Editing a minibinder against a MarR family regulator

We start with a minibinder of 63 residues, folded into three helices: SEIYDFFKSLTDEELREKIKSFISLIVFIAIFPPKNKEESKELIKFLLKLIEMMEKILRERKQ

It lays its second and third helices against our target, a DNA-binding MarR family transcriptional regulator from an unclassified Curtobacterium: MAEDGERVPGGVLLLASVNRLRVAETMLQNRARGRMGLKANDFQTVQFLAAREAADAPARAADLAETLGVSSAAATMTIDRLVGRGFAVREPDPDDRRSRIVRLTTAGQHSLTGAYEDLPAAVQELLDAVPAEEAERIAALATAVQEVVDRTATNSSTPTE

Co-folded model of the target and the binder:
Amino acid sequence: MAEDGERVPGGVLLLASVNRLRVAETMLQNRARGRMGLKANDFQTVQFLAAREAADAPARAADLAETLGVSSAAATMTIDRLVGRGFAVREPDPDDRRSRIVRLTTAGQHSLTGAYEDLPAAVQELLDAVPAEEAERIAALATAVQEVVDRTATNSSTPTE
Amino acid sequence: SEIYDFFKSLTDEELREKIKSFISLIVFIAIFPPKNKEESKELIKFLLKLIEMMEKILRERKQ
């Protein structure tokens, strides 16, 4: 007889599941970083730039420093190393010629994708095998987190009851 | 807000770990785009907004 005498909020369940997945992802990230030959901060910077590129949200050194919690000098030094490796490039900011945006080069993007080469295919095979009903439940949980955050940003949303 | 209050309950170290995790998730979505690329872009932009929320909390704690 399975009876849940205590309900855990959906957001808490989602975050607990994310935490277990994060442990597995840490091992994955260490292997990917090793394939690129990068130290931790350099690898995190590549990921940050890739995330900004995917969102069409150009990044500056100041953005990197804020997001990753490093000094302005450390951000600049990391970007310099990535430029020297051919993974990143500085370009004039079209909105402020005194500023630079930072982008991954094609080589940087390919190196990042290739660092995950074996795992992306294996993950796709696993996810393709997930029953649609299970995938829909997981997506609904992710959407619920988004909706809570949207209600916060707009100041007023009442959960449906 | 419940998610904002939850993020505010976290330590700086915990927020930094969550930010890194969300960055990794965005990268994963970009490498494995679902068939609907418009939905992928909207999801990625939304995840960046969550990161910005956590950044705002961290910024306010420094002041």
């Amino acid at each position: 007889m399975a009876e849940d005498g205590e309900r855990v909020p959906g957001g808490v369940l989602l975050l607990a599941s994310v935490n277990r997945l994060r442990v597995a992802e840490t091992m994955l990230q260490n292997r990917a970083r090793g394939r690129m030959g990068l130290k931790a901060n350099d690898f995190q910077t590549v990921q940050f730039l890739a995330a900004r590129e995917a969102a069409d949200a150009p990044a500056r050194a100041a953005d990197l420093a804020e997001t990753l919690g490093v000094s302005s000098a450390a951000a600049t030094m990391t970007i310099d190393r990535l430029v020297g490796r051919g993974f990143a490039v500085r370009e004039p900011d079209p909105d402020d010629r005194r500023s630079r945006i930072v982008r991954l080069t094609t080589a940087g993007q390919h190196s990042l994708t290739g660092a995950y080469e074996d795992l992306p295919a294996a993950v796709q095979e696993l996810l393709d095998a997930v029953p649609a009903e299970e995938a829909e439940r997981i997506a609904a949980l992710a959407t619920a987190v988004q909706e809570v955050v949207d209600r916060t940003a707009t100041n007023s949303s009442t959960p449906t009851e | 807000s419940e998610i904002y209050d939850f993020f505010k309950s976290l330590t700086d170290e915990e927020l930094r770990e969550k930010i890194k995790s969300f960055i990794s998730l965005i990268v994963f979505i970009a490498i494995f785009p679902p068939k609907n690329k418009e939905e992928s872009k909207e999801l990625i932009k939304f995840l960046l907004k969550l990161i910005e929320m956590m950044e705002k909390i961290l910024r306010e704690r420094k002041q």

Nothing here is measured; every structure and every outcome is a prediction.

Along binder helix 2, Arg16 hydrogen-bonds to the backbone of target Glu66 and Thr67, while Ile23, Ile26 and Val27 cover target Gln47, Phe48 and Ala51. Binder Ile31 and Phe32 reach the target's stretch from Thr113 to Gln124. Helix 3 runs from target Asp56 across to target Glu66. Each mutant is made from, and compared with, the best design so far, which we call the parent sequence.

We begin with K18E and R59H. Binder Lys18 has no stable partner, while Arg59, on helix 3, forms a salt bridge with target Glu66. This variant's predicted affinity probably sinks below the parent's. Glu18 finds no partner either, and His59 only grazes Glu66. A shorter, mostly neutral histidine is plausibly a poor match for that acid, though K18E may contribute.

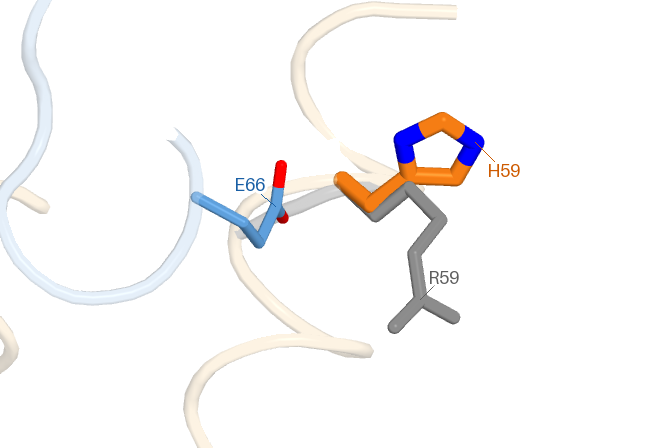
R59H beside target Glu66, with the old side chain gray, the new one orange and the target's residues blue. Dashes in these pictures mark polar contacts in a single prediction; the text goes by what most predictions agree on, which may be fewer bonds.

Next come I3V on helix 1 and M53Q on helix 3, where neither old residue holds onto the target. For this pair, the model expects binding to hold. The new residues also stay clear, which may be why they are tolerated. We keep the parent sequence.

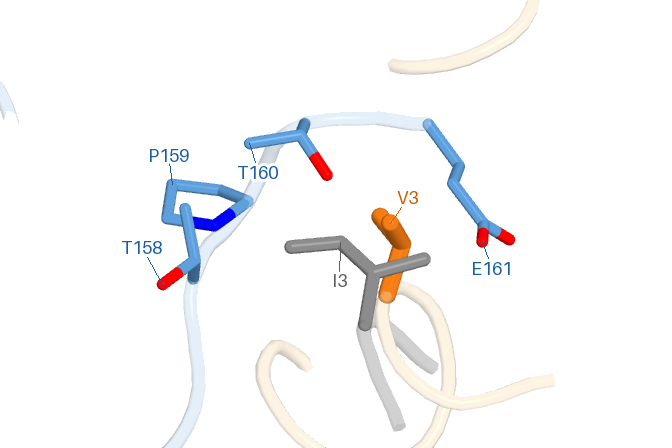
I3V, with target Thr158, Pro159, Thr160 and Glu161.

L43Q changes a helix 3 leucine outside the interface, and R59N revisits the arginine paired with target Glu66. The short version: likely worse binding, as modelled. Asn59 hydrogen-bonds to Glu66 and binder Ile19 gains target Thr67, but binder Lys41 loses its salt bridge to target Asp56. A neutral hydrogen bond may not make up for a charge pair.

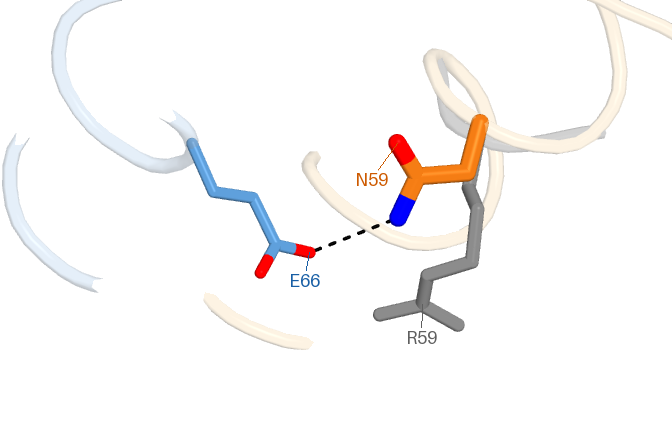
R59N beside target Glu66.

Now take F32Q and I44W. Binder Phe32, in the loop after helix 2, rests on target Leu119 and Gln124, and Ile44 on target Ala54 and Ala55. This mutant's computed affinity drops far below the parent's. It cannot be placed reliably, so we have no contacts to read. Glutamine may be too polar for its patch, tryptophan too bulky for its own, or both.

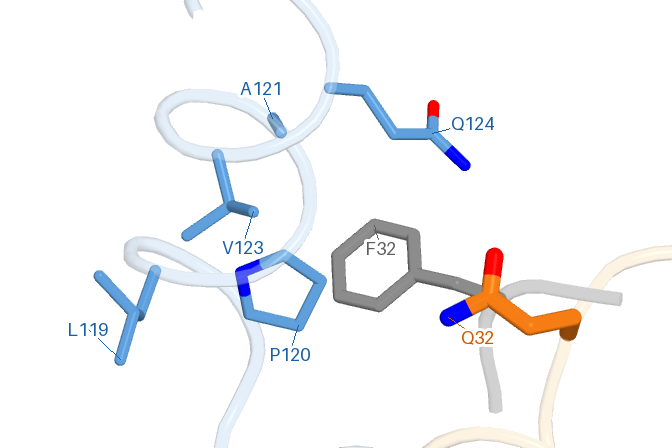
F32Q laid onto the parent's pose, with target Leu119, Pro120 and Gln124.

S24G replaces a helix 2 serine that brushes target Glu25, Gln29 and Gln47, and F46R a helix 3 phenylalanine with no lasting target contact. Here the model expects binding to fall. Neither new residue engages, the binder shifts, and its Lys41 loses the bridge to target Asp56. Glycine may loosen its helix, or losing the ring may disturb the fold.

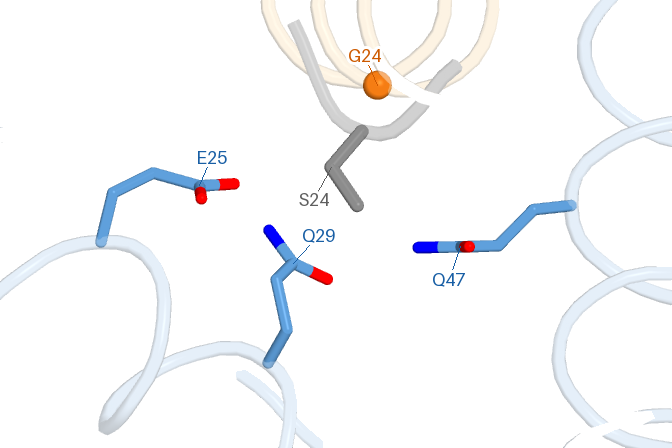
S24G, with target Glu25, Gln29 and Gln47.

In I3F with K41V, binder Ile3 is off the interface, while Lys41, early in helix 3, pairs with target Asp56. The prediction in short: likely worse binding. Neither replacement contacts the target. Valine cannot answer an acid's charge, which is the simplest explanation, though the bulkier Phe3 could matter too.

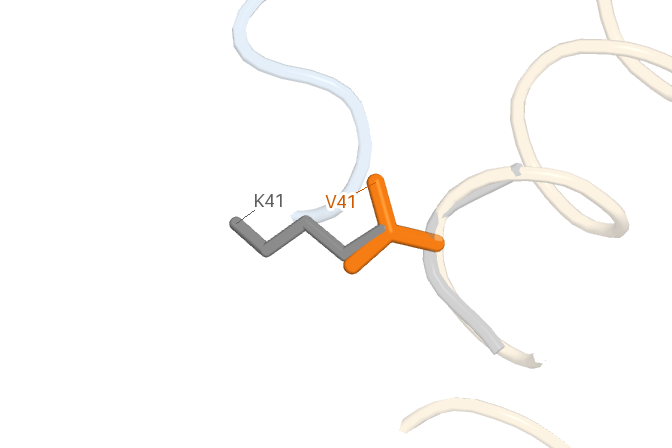
K41V, with no target residue near enough to draw.

Y4I and F46V replace binder aromatics that have no steady hold on the target. The variant's modelled affinity probably slips below the parent's. The new residues make no contact either, yet the binder moves: its Lys35 meets target Asp128 and its Ile31 leaves target Thr113. Perhaps the rings help position the helices.

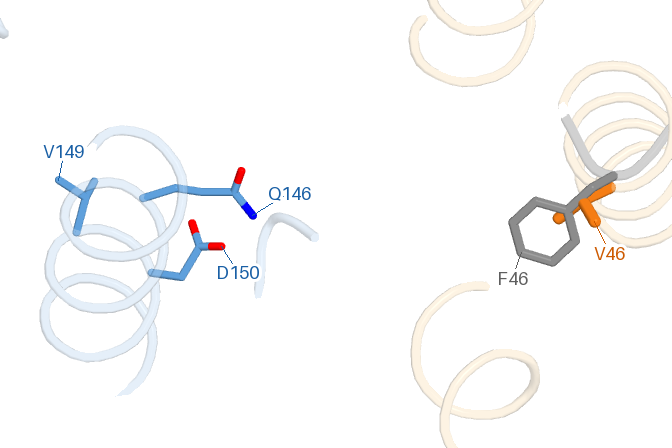
F46V, with target Gln146, Val149 and Asp150.

Consider F6L and A30V. Binder Phe6 has no regular partner, and Ala30, late in helix 2, grazes target Ala54. The model expects binding to weaken. Leu6 stays unengaged and Val30 still only grazes. Binder Arg59 trades its salt bridge with target Glu66 for a backbone hydrogen bond, which may outweigh the relief of binder Glu55 moving away from that acid.

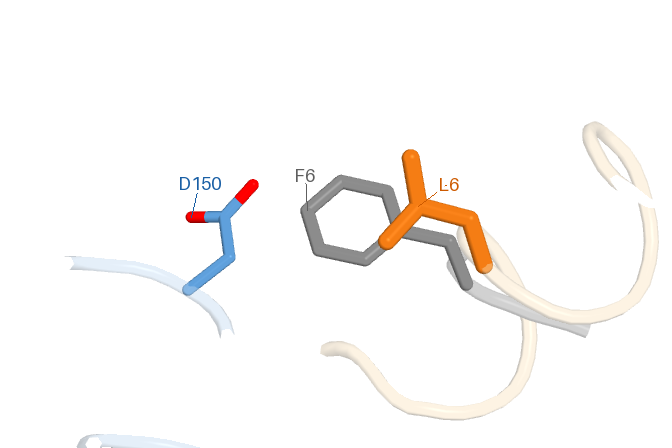
F6L, with target Asp150.

L43I and F46E both alter helix 3 residues outside the interface. In brief, the forecast is likely worse binding. The contacts are unchanged and offer no explanation. Every mutant lacking binder Phe46 has fared worse, suggesting a structural role, but each carries another edit.

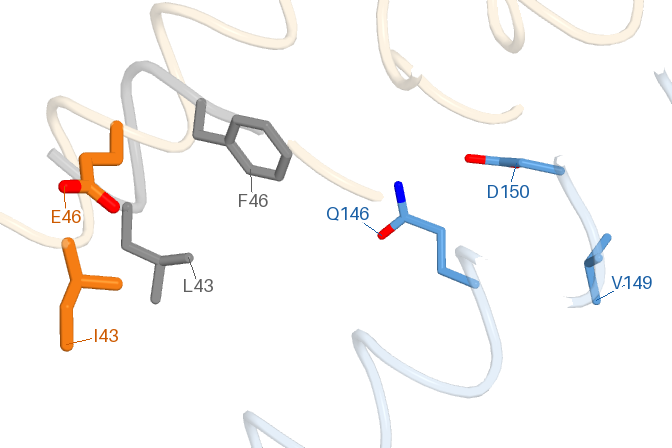
F46E and L43I, with target Gln146, Val149 and Asp150.

I3W and L50Y put large aromatics at binder positions without stable target contacts. Predicted affinity probably falls below that of the parent sequence, still our starting design. Neither ring engages, and the binder resettles. Its Glu52 and Glu55 pair with target Arg52, but its Lys41 loses target Asp56. The added bulk may distort the helical bundle.

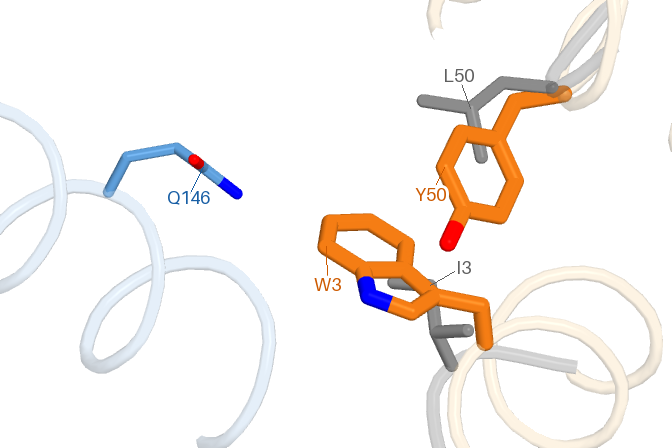
I3W and L50Y, with target Gln146.

Now I23T and F32M. Binder Ile23 lies against target Gln47 and Phe48, and Phe32 against target Leu119 and Gln124. For these edits, the model expects binding to rise sharply. Thr23 keeps Gln47, while Met32 sits on target Pro120 and Gln124. The binder shifts: its Arg16 gains a salt bridge to target Glu66, its Glu55 withdraws from that like charge, and its Val27 adds target Ala51 and Leu112. A smaller threonine and a flexible, still hydrophobic methionine may let helix 2 seat better, though we cannot divide the credit. This becomes the parent sequence.

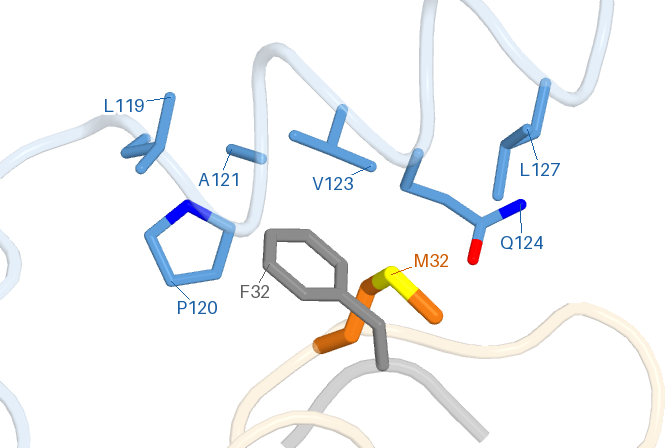
F32M, with target Leu119, Pro120, Val123 and Gln124.

On that background come P33I and K45Y. Binder Pro33, in the loop, rests on target Ala121 and Gln124, and Lys45 skims target Ala55. The short version: much worse predicted binding. Neither replacement holds a contact. Binder Phe6 also loses target Asp150, binder Phe28 loses target Tyr116, and binder Arg16 loses its salt bridge. Proline's rigidity may set a loop shape on which the wider interface depends.

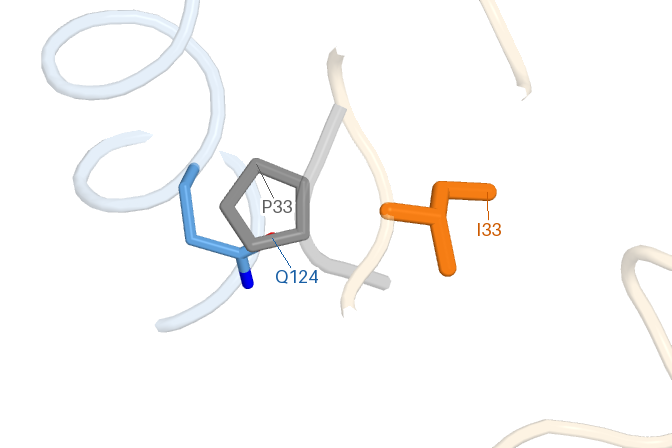
P33I, with target Gln124.

K41L and E52G change helix 3 residues that form salt bridges with target Asp56 and Arg52, respectively. This variant's computed affinity probably sinks below the parent's. Leu41 merely brushes target Ala54, and Gly52 has no partner. The lost charge pairs are the likely cause, perhaps compounded by glycine's flexibility.

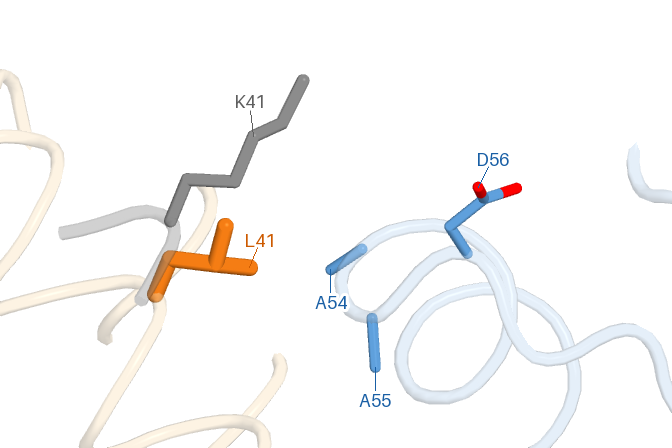
K41L, with target Ala54, Ala55 and Asp56.

R59P and K62Y sit at the end of helix 3, where Arg59 leans on target Glu66 and Lys62 pairs with its charge. The model expects binding to fall steeply. Pro59 still touches Glu66, but Tyr62 does not, and binder Arg16's salt bridge and Leu58's packing there disappear. Proline probably disrupts the helix, while both edits strip positive charge from beside an acidic patch.

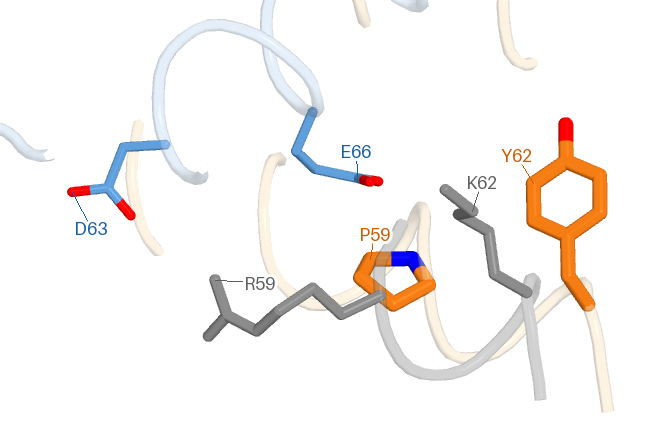
R59P and K62Y, with target Asp63 and Glu66.

With A30G and E52K, we change the alanine grazing target Ala54 and the glutamate paired with target Arg52. The prediction, briefly: likely worse binding. Gly30 loses touch, and Lys52 only skims target Arg52 and Ala57. At target Glu66, binder Arg59 takes over the salt bridge from Arg16, and Leu58 lets go. Facing an arginine with a lysine is plausibly costly, though the glycine may share the blame.

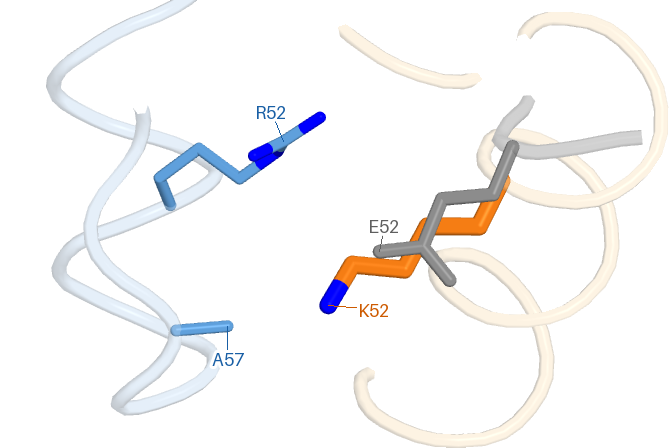
E52K, with target Arg52 and Ala57.

K18Y and K20L edit helix 2, where Lys18 now forms a salt bridge with target Asp150 and Lys20 lies against target Gln44. Modelled affinity probably drops below the parent's. Tyr18 hydrogen-bonds to Asp150 and Leu20 retains Gln44, but binder Glu52 loses its bridge to target Arg52, and binder Leu58 leaves target Glu66. Again, neutral contacts may be poor substitutes for charged ones.

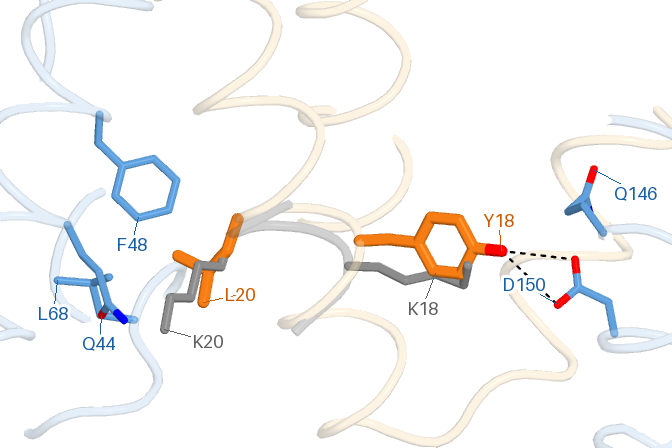
K20L and K18Y, with target Gln44, Phe48 and Asp150.

Take L48N and E55L on helix 3. Leu48 rests on target Arg52 and Ala55, while Glu55 pairs with that arginine and hydrogen-bonds to target Thr67. The model expects binding to rise. Asn48 keeps Ala55 and hydrogen-bonds to Arg52, and Leu55 settles against target Asp63. Binder Lys45 gains a salt bridge to target Asp56 and binder Ile19 meets target Thr67, although binder Glu52 nears the like charge of Asp63. Plausibly, asparagine gives the arginine a polar partner while leucine removes an acid from an acidic neighbourhood. Both edits pass into the parent sequence.

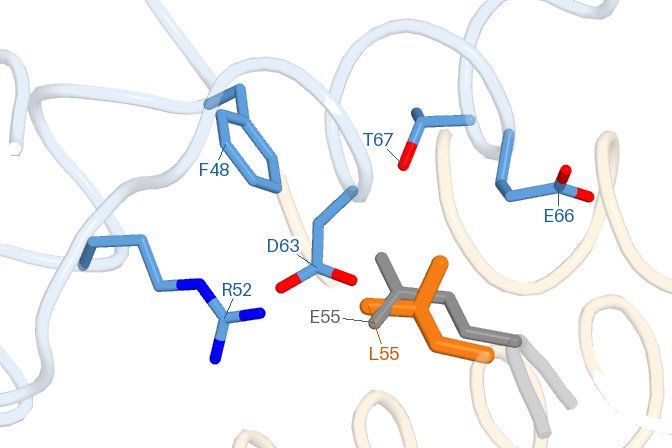
E55L, with target Arg52, Asp63, Glu66 and Thr67.

S24N changes the serine lightly touching target Glu25, Gln29 and Gln47, and I31M the isoleucine on target Thr113, Tyr116 and Pro120. The short version: likely no change in predicted binding. Asn24 meets Gln29 and hydrogen-bonds to target Gln44, while Met31 keeps Tyr116 and Pro120 but gives up Thr113. Gains and losses may cancel, and the parent sequence stands.

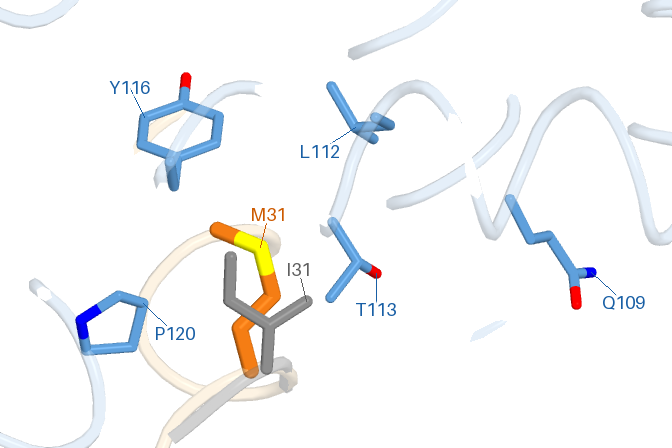
I31M, with target Leu112, Thr113, Tyr116 and Pro120.

The best design therefore carries I23T, F32M, L48N and E55L, and is predicted to bind far better than the start, with a confidently modelled interface. Here is its sequence: SEIYDFFKSLTDEELREKIKSFTSLIVFIAIMPPKNKEESKELIKFLNKLIEMMLKILRERKQ

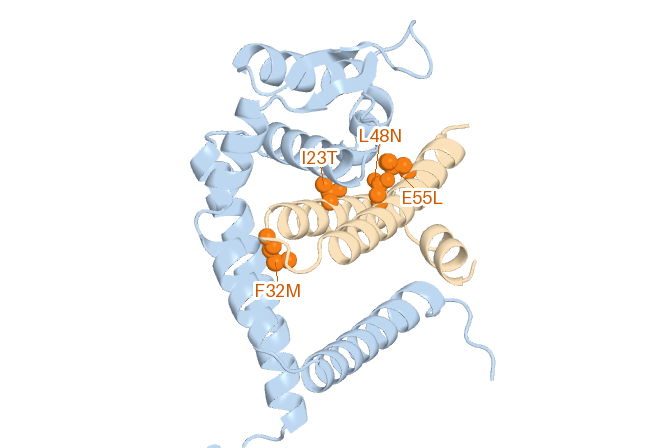
The final complex, with the target pale blue, the binder pale orange and the side chains changed from the start as orange spheres.

So what does this target want? Because the edits come in pairs, lessons about single positions remain inferences. The predictions favor hydrophobic side chains at binder Val27, Phe28, Ile31 and Met32, followed by a rigid Pro33, against the target's surface from Leu112 to Gln124. They favor a modest threonine at binder position 23 beside target Gln47, with binder Ile26 and Ile44 covering the target's nearby alanines.

Elsewhere, they favor matched charges: binder Arg16, Arg59 and Lys62 around target Asp63 and Glu66, binder Lys41 and Lys45 at target Asp56, and binder Glu52 at target Arg52. A hydrogen-bonding Asn48 and an uncharged Leu55 complete that face of the binder.

They argue against removing or reversing those charges, putting glycine or proline into the helices, combining a polar residue at binder position 32 with a bulky one at 44, and assuming that a binder aromatic such as Phe46 is expendable because it misses the target.